# Side-chain edits in a minibinder against the exodeoxyribonuclease 7 small subunit

The target is the exodeoxyribonuclease 7 small subunit from Lactobacillales.

Target sequence: MAVDTSKMTFEEAMEALEKIVEKLQNGNVPLEESMAAFQDGMVLSQFCSQELAQAEETMTKLVAEDGSLKDFDASDSSQSHRKEEEK

Starting binder sequence: GREDIEKSIEKLMRLQVKLFEIIVRQVGFDDVFDEFFEQIRDVFGVDDDVIDDFRRAKDEYVESGKDNEDDIKPFVNFFIEFFKKNFKEARDQ

Backbone model:
């Protein structure tokens, strides 16, 4: 059963991907279940890659317009959660 | 900020590599993995050239040794190139 990313945030998808890795790493998972989990992981990985590519493009465009780096991209209200997920 | 994006990219890359390493060790490179190649092409819309490179990397891995604590670098490199291509396509869209 394929994971549905249409309602997921980037943070939720990263967490789900991490949990899949932990599940596969920690247990003896039957082959069929391992393949399904890997498929879900690939879908989540693609979604996260797309989200990061869009975020990177926005930062590059902002810098190009100004000709110098501006640090007003950080409104803490929306993006600070990713720092807490760091390990 | 840019640092947050870079840290997220690094974390994602580590998870992607670990996921691939685990499944390679658990599933191996037999007929089941070939079925996954077909799913990868359908789900991600990957060109046949990328799939051919992946199969070539698989053949090299199998030829070098299946119990390879030693070297999964060809698959790691393929996986990195695979996501870099998909990353580029997302930027172009």
């Amino acid at each position: 059963m394929a994971v549905d990313t249409s309602k997921m945030t980037f943070e939720e998808a990263m967490e789900a991907l991490e949990k899949i890795v932990e599940k596969l790493q920690n247990g003896n998972v039957p082959l069929e279940e391992s393949m399904a989990a890997f498929q879900d992981g690939m879908v989540l990985s693609q979604f996260c890659s797309q989200e990061l590519a869009q975020a990177e493009e926005t930062m590059t465009k902002l810098v190009a317009e100004d000709g110098s780096l501006k640090d007003f991209d950080a409104s803490d209200s929306s993006q600070s959660h990713r720092k807490e997920e760091e390990k | 900020g840019r640092e947050d994006i870079e840290k997220s990219i690094e974390k994602l890359m580590r998870l992607q590599v670990k996921l691939f390493e685990i499944i390679v060790r658990q599933v191996g490179f037999d007929d089941v993995f070939d079925e996954f190649f077909e799913q990868i092409r359908d789900v991600f819309g990957v060109d046949d050239d990328v799939i051919d490179d992946f199969r070539r990397a698989k053949d090299e891995y199998v030829e070098s040794g299946k119990d390879n604590e030693d070297d999964i670098k060809p698959f790691v490199n393929f996986f990195i190139e695979f996501f870099k291509k998909n990353f580029k396509e997302a930027r172009d869209q």

All structures and binding outcomes here come from prediction, and none has been measured.

## I22V and R91Y

The I22V/R91Y mutant is predicted to bind about as tightly as the starting design, which remains the reference. In the binder's first helix, valine reaches the target's Leu24 and Gln25 just as the larger isoleucine does. In its fourth helix, arginine and tyrosine at position 91 each only graze the target.

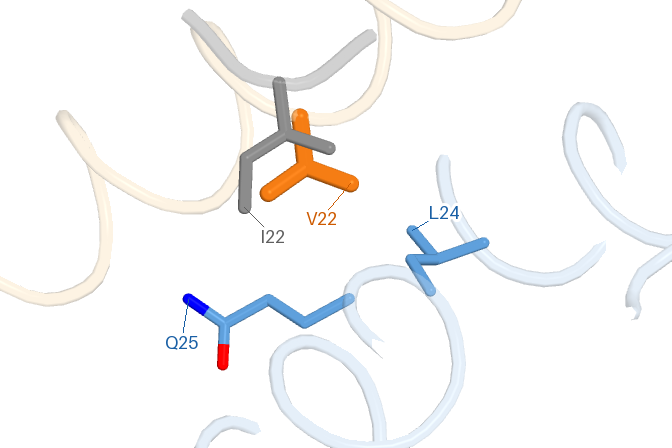
I22V beside target Leu24 and Gln25, with the old side chain gray, the new one orange and target residues blue. Only one of the repeated predictions is pictured each time, with dashes for its possible hydrogen bonds; the text goes by what most predictions agree on, which may be fewer bonds.

## Q39A and F87L

Combining Q39A with F87L leaves expected affinity essentially unchanged, and neither edit is kept. Binder position 39, in the second helix, makes only marginal contact either way. Binder Phe87 covers the target's Ser49, Leu52, Ala53 and Glu56, while leucine retains only Ala53, so full coverage of this patch appears dispensable here.

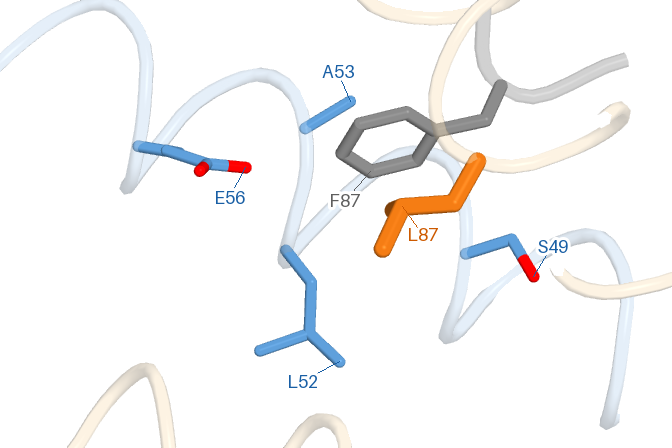
F87L with target Ser49, Leu52, Ala53 and Glu56.

## R2Q and F36A

The mutant carrying R2Q and F36A outperforms the reference in silico and replaces it. Both edits shed contacts: binder position 2 leaves the target's Met59, and position 36 gives up Met35 while keeping Phe38. However, the binder resettles, bringing its Ile9, Lys18 and Arg91 against target Glu56, Gln25 and Glu57, respectively. Removing bulk may permit a better overall fit, though neither edit can be credited alone.

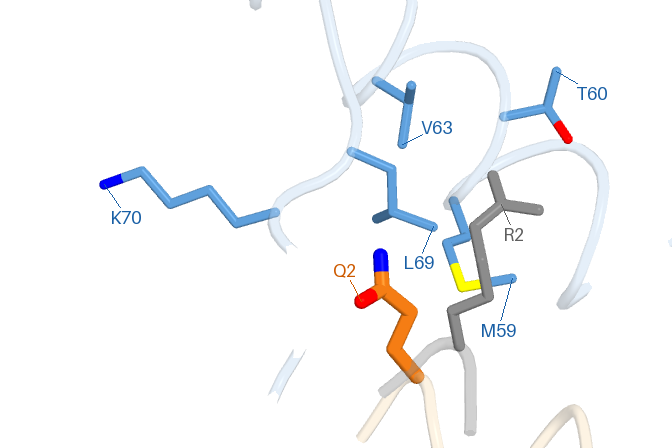
R2Q near target Met59, Thr60, Val63, Leu69 and Lys70.

## L19A and V43T

Together, L19A and V43T are expected to reduce affinity sharply, and both are discarded. In the reference, binder Leu19 rests against the target's Phe38, Gly41 and Met42, and binder Val43 meets target Met42, Val43 and Gln46. The mutant cannot be placed reliably on the target. Shortening leucine could hollow out a hydrophobic contact, although the added polarity of threonine may also contribute.

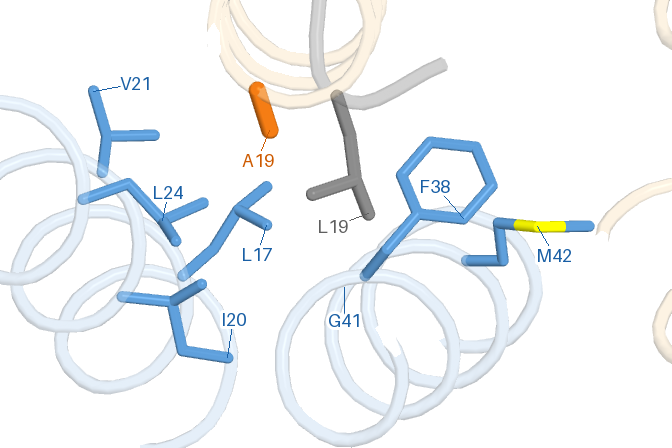
L19A among target residues including Phe38, Gly41 and Met42.

## V27P and F44A

With V27P and F44A, the design is predicted to bind more weakly, so the reference stands. Proline in the binder's loop only brushes target Leu31, which valine contacts well. Alanine at binder position 44 loses the phenyl ring's contacts with target Met42 and Gln46. The binder moves and finds other contacts, which apparently fail to repay the lost nonpolar surface.

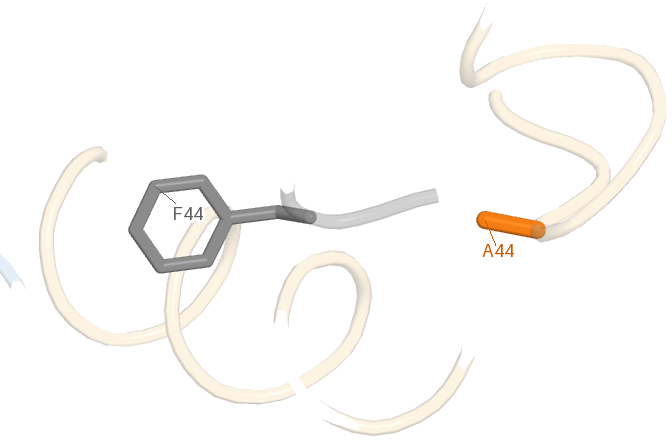
F44A, with no target residue near enough to be drawn.

## A36E and R91H

The A36E/R91H mutant underperforms in silico and is set aside. Binder Ala36 lies against the target's Phe38, and Arg91 against its Ala53 and Glu57. Neither replacement holds a lasting contact, and the binder changes position. A carboxylate is probably a poor neighbour for the aromatic ring, while histidine lacks arginine's reach and dependable positive charge.

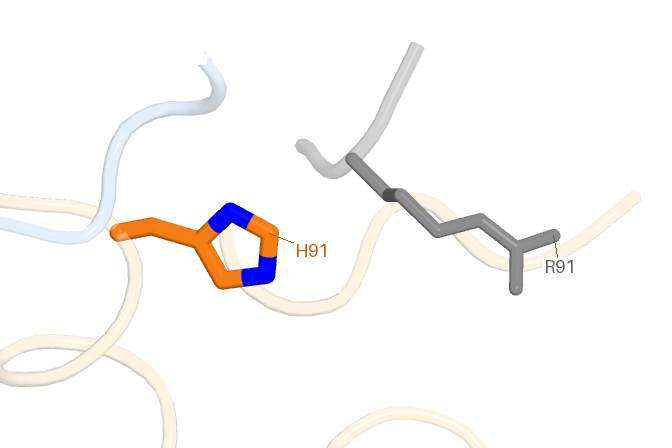
R91H, with no target residue within drawing range.

## K11L and F87W

Introducing K11L and F87W gives what is expected to be a much weaker binder, and the pair is dropped. Leucine at binder position 11 preserves contact with target Met14 but cannot form lysine's salt bridge to Glu18. Binder Trp87 keeps target Leu52 and Ala53 and adds Ser49, yet the binder's Ile9 and Arg91 lose their respective contacts with target Glu56 and Glu57. The missing charge, the bulkier ring or both could be responsible.

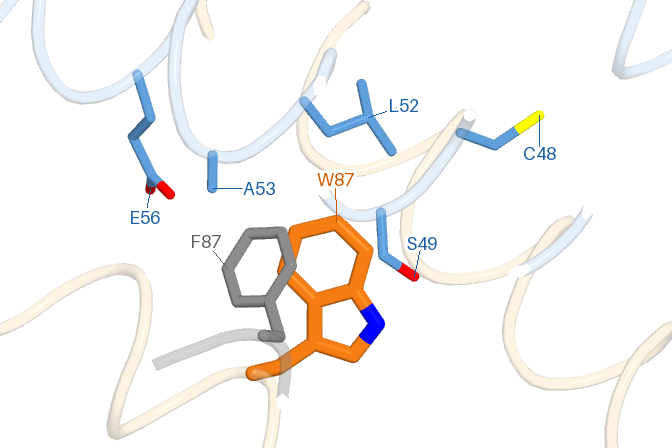
F87W beside target Cys48, Ser49, Leu52, Ala53 and Glu56.

## K18L and Q39D

K18L paired with Q39D is expected to reduce affinity, and the reference is retained. Binder Lys18 spans the target's Val21 and Gln25, whereas leucine reaches only Val21. The binder's Gln39 lies along the target's Gln39 and hydrogen-bonds to its backbone. Aspartate still hydrogen-bonds to that residue but loses the packing, and the binder sits differently. Both shorter side chains may simply cover too little surface.

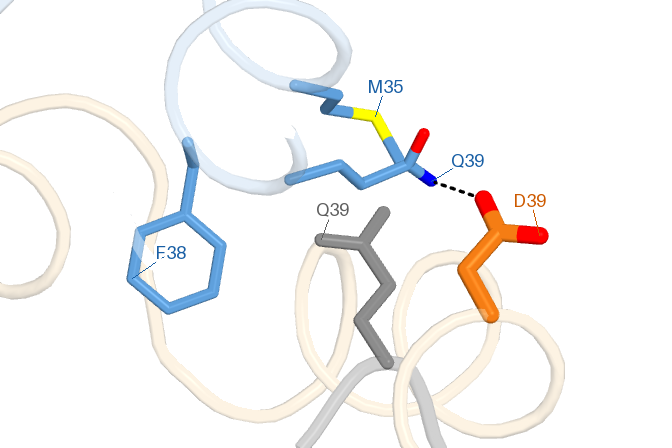
Q39D near target Met35, Phe38 and Gln39.

## K11R and Q39I

The K11R/Q39I mutant is predicted to bind more tightly and becomes the reference. Binder Arg11 preserves both the contact with target Met14 and the salt bridge to Glu18. Binder Ile39 trades a hydrogen bond for packing against target Phe38, Gln39 and Met42. A branched hydrocarbon suits this largely nonpolar patch and plausibly explains the gain, though arginine may share in it.

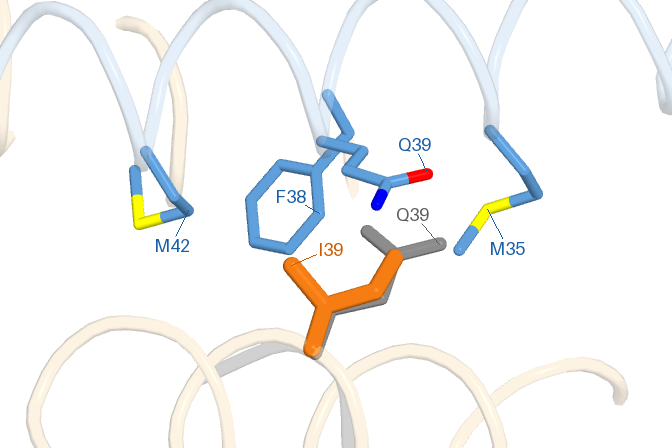
Q39I with target Met35, Phe38, Gln39 and Met42.

## Q26M and A90L

Adding Q26M and A90L is expected to enhance affinity, and both edits are carried forward. The original glutamine and alanine make only glancing contact at opposite ends of the interface. Binder Met26 now settles against target Leu31 and Ser34, and binder Leu90 against target Ser49 and Gln50. The binder's Phe29 also reaches Leu31. The likely benefit is more buried nonpolar surface at the edges.

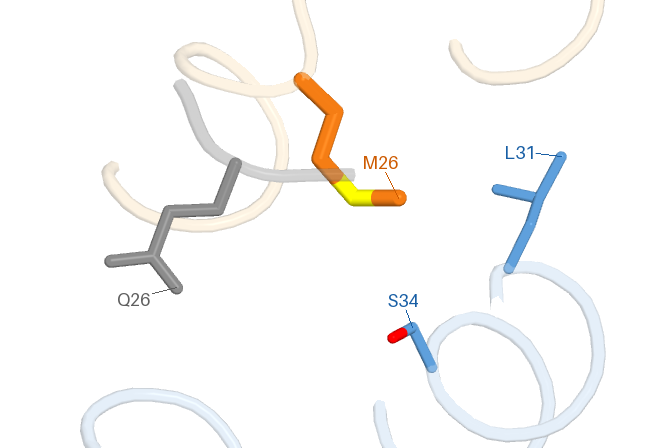
Q26M beside target Leu31 and Ser34.

## I22V and D30E

In silico, the mutant with I22V and D30E performs on a par with the reference, which stays in place. Binder Val22 again preserves the contacts with target Leu24 and Gln25. Binder position 30 does not engage the target as either acid, so lengthening it has little to act on.

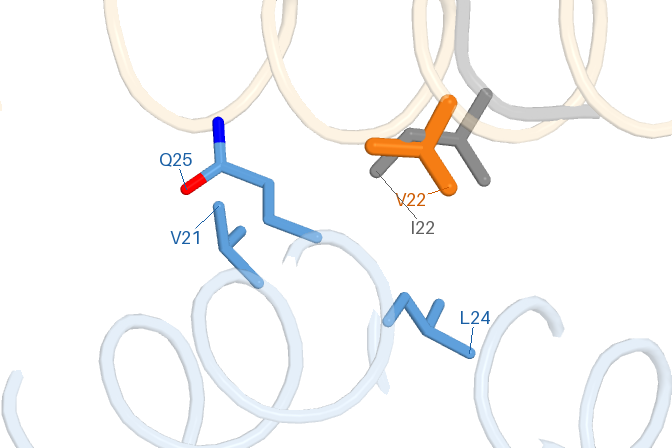
I22V near target Val21, Leu24 and Gln25.

## E6D and D59K

No clear change in affinity is predicted for E6D with D59K, and neither is adopted. Binder Glu6 only skims target Ala74, while aspartate lies near the like charge of target Glu56. Binder position 59, in the third helix, stays off the interface. The possible repulsion and some lost contacts with target Leu31 and Met42 carry no evident net cost.

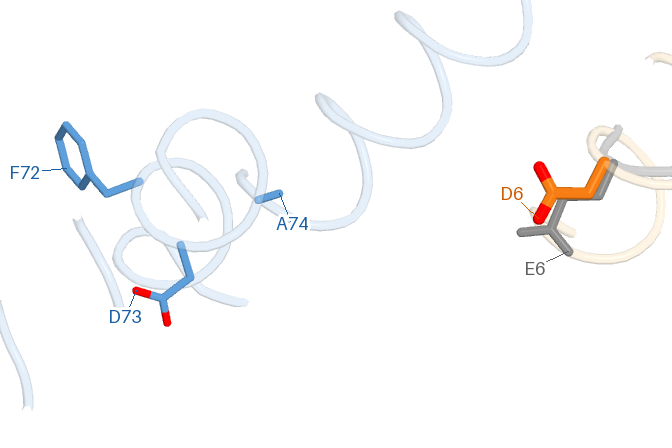
E6D with target Phe72, Asp73 and Ala74.

## E6L and L90M

The E6L/L90M mutant is expected to be a weaker binder and is not kept. Binder Leu6 finds no stable partner, while Met90 adds target Gln46 to the Ser49 and Gln50 contacts made by leucine. Meanwhile, binder Asn86 loses its hydrogen bond to Gln46, and the binder's Met26 and Phe79 leave target Leu31 and Met42, respectively. Methionine may disturb its neighbour's hydrogen bond, but the cause is not isolated.

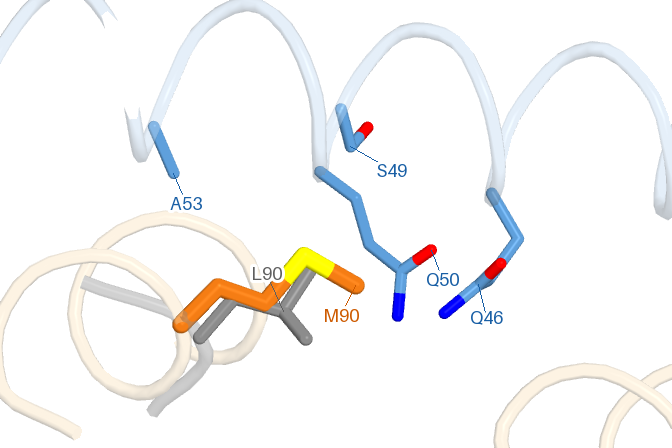
L90M beside target Gln46, Ser49, Gln50 and Ala53.

## Q2N and E3F

Q2N and E3F together leave predicted binding about level, so the reference is unchanged. Asparagine at binder position 2 loses glutamine's contact with target Lys70. Binder Phe3 reaches target Phe10 and Leu52, which glutamate does not. This new hydrophobic contact brings no net gain, perhaps because the binder's Met26 and Phe29 release target Leu31 at the far end.

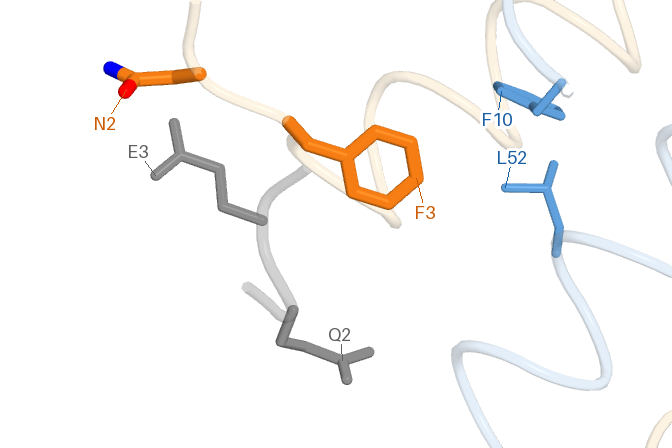
Q2N and E3F with target Phe10 and Leu52.

## Q2W and F87N

The mutant bearing Q2W and F87N underperforms in silico, and both edits are left behind. Binder Trp2 spreads over target Glu56, Met59 and Thr60 instead of meeting Lys70. Binder Asn87 offers a hydrogen bond to target Ser49 in place of phenylalanine's broad coverage, and contacts with target Leu31 and Met35 also lapse. Since leucine is tolerated at position 87 in the starting design, losing nonpolar character may matter more than losing the ring.

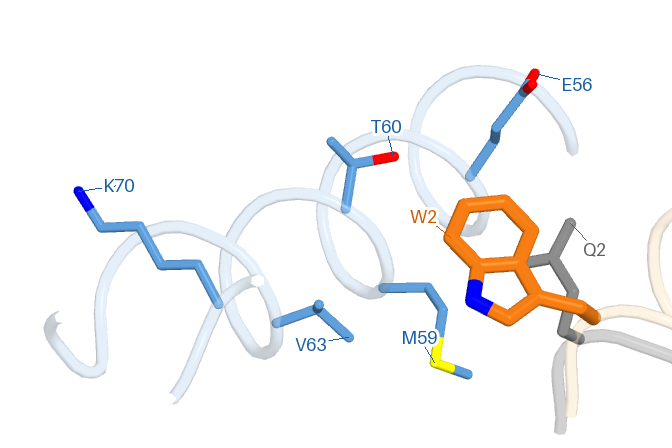
Q2W near target Glu56, Met59, Thr60, Val63 and Lys70.

## A36L and V43T

With A36L and V43T, the mutant is expected to be a stronger binder and takes over as the reference. Binder Leu36 keeps alanine's partner, target Phe38, and Thr43 keeps valine's contacts with target Met42 and Val43. Binder Ile23 gains target Ser34 and Met35. Leucine may fit more snugly than either alanine or the original phenylalanine. Threonine's acceptance here also points to L19A as the main cause of the earlier L19A/V43T loss, though the background differs.

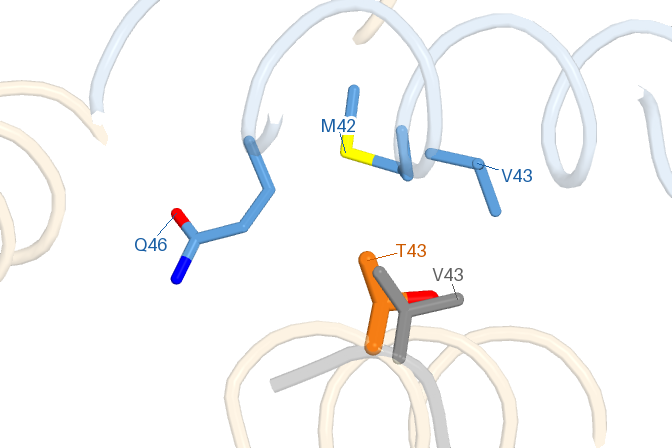
V43T beside target Met42, Val43 and Gln46.

## N86F and R91Q

The pair N86F and R91Q is predicted to weaken binding and is not retained. Phenylalanine at binder position 86 forfeits asparagine's hydrogen bond to target Gln46 and makes only slight contact in return. Binder Gln91 still meets target Ala53 but lacks arginine's salt bridge to Glu56. Each edit removes a polar interaction, so either could account for the decline.

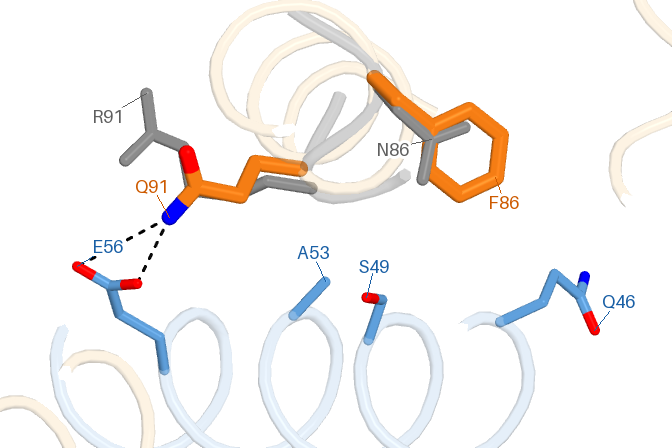
N86F and R91Q with target Gln46, Ser49, Ala53 and Glu56.

## Q2K and I22V

For Q2K with I22V, expected affinity is much the same, and the reference holds. Glutamine at binder position 2 rests on target Met59 in this reference, and lysine loosens that contact. Binder Val22 once more meets target Leu24 and Gln25. Both positions appear to tolerate modest changes.

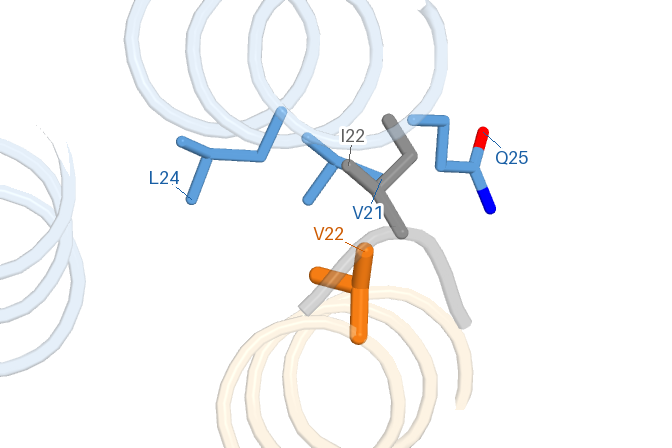
I22V with target Val21, Leu24 and Gln25.

## R11M and I39S

The R11M/I39S mutant is predicted to bind far more weakly, and both edits are rejected. Binder Met11 keeps target Met14 but loses the salt bridge to Glu18, as leucine does. Binder Ser39 hydrogen-bonds to target Gln39 while abandoning Phe38 and Met42. A charge pair and a hydrophobic contact disappear together, so their shares of the loss cannot be separated.

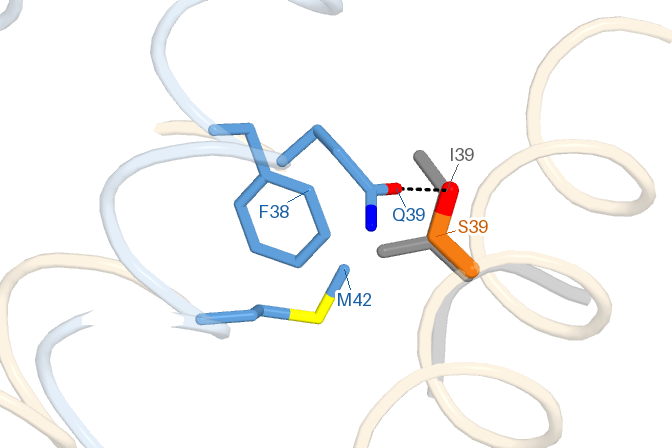
I39S near target Phe38, Gln39 and Met42.

## What the target asks of a binder

The best design overall is the reference established by A36L and V43T. Relative to the start it carries R2Q, K11R, Q26M, F36L, Q39I, V43T and A90L. It is predicted to bind far more tightly, with a confidently modelled interface.

Final binder sequence: GQEDIEKSIERLMRLQVKLFEIIVRMVGFDDVFDELFEIIRDTFGVDDDVIDDFRRAKDEYVESGKDNEDDIKPFVNFFIEFFKKNFKELRDQ

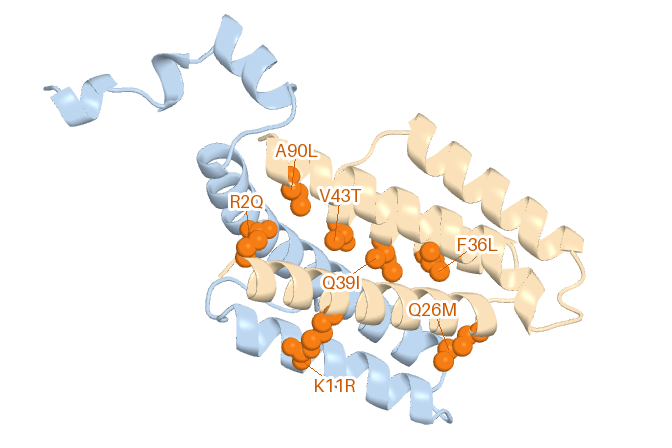
The final complex, with the target pale blue, the binder pale orange and side chains that differ from the start as orange spheres.

The predictions favor a broad hydrophobic face, although paired edits make most single-residue preferences inferences. The binder's first helix runs along the target through Ile5, Ile9, Leu12, Leu15 and Ile23, all untested, and through Leu19, which appears essential. Around target Phe38 and Met42, the favored binder residues are leucine at 36, isoleucine at 39 and phenylalanine at 44. Met26 and Leu90 extend the nonpolar contact at the edges, while position 87 accepts phenylalanine or, in the starting design, leucine.

The favored polar partners are a positive side chain at binder position 11 for target Glu18, asparagine at 86 for target Gln46, and arginine at 91 for target Glu56. Both mutants lacking the charge at 11 suffer large predicted losses. Binder position 22 takes valine or isoleucine, and 43 takes valine or threonine.

The predictions argue against trimming binder position 19 or 44 to alanine, placing an acid at 36, using aspartate or serine at 39, and putting asparagine or tryptophan at 87. They also give little reason to add a contact in one place at the expense of established ones elsewhere.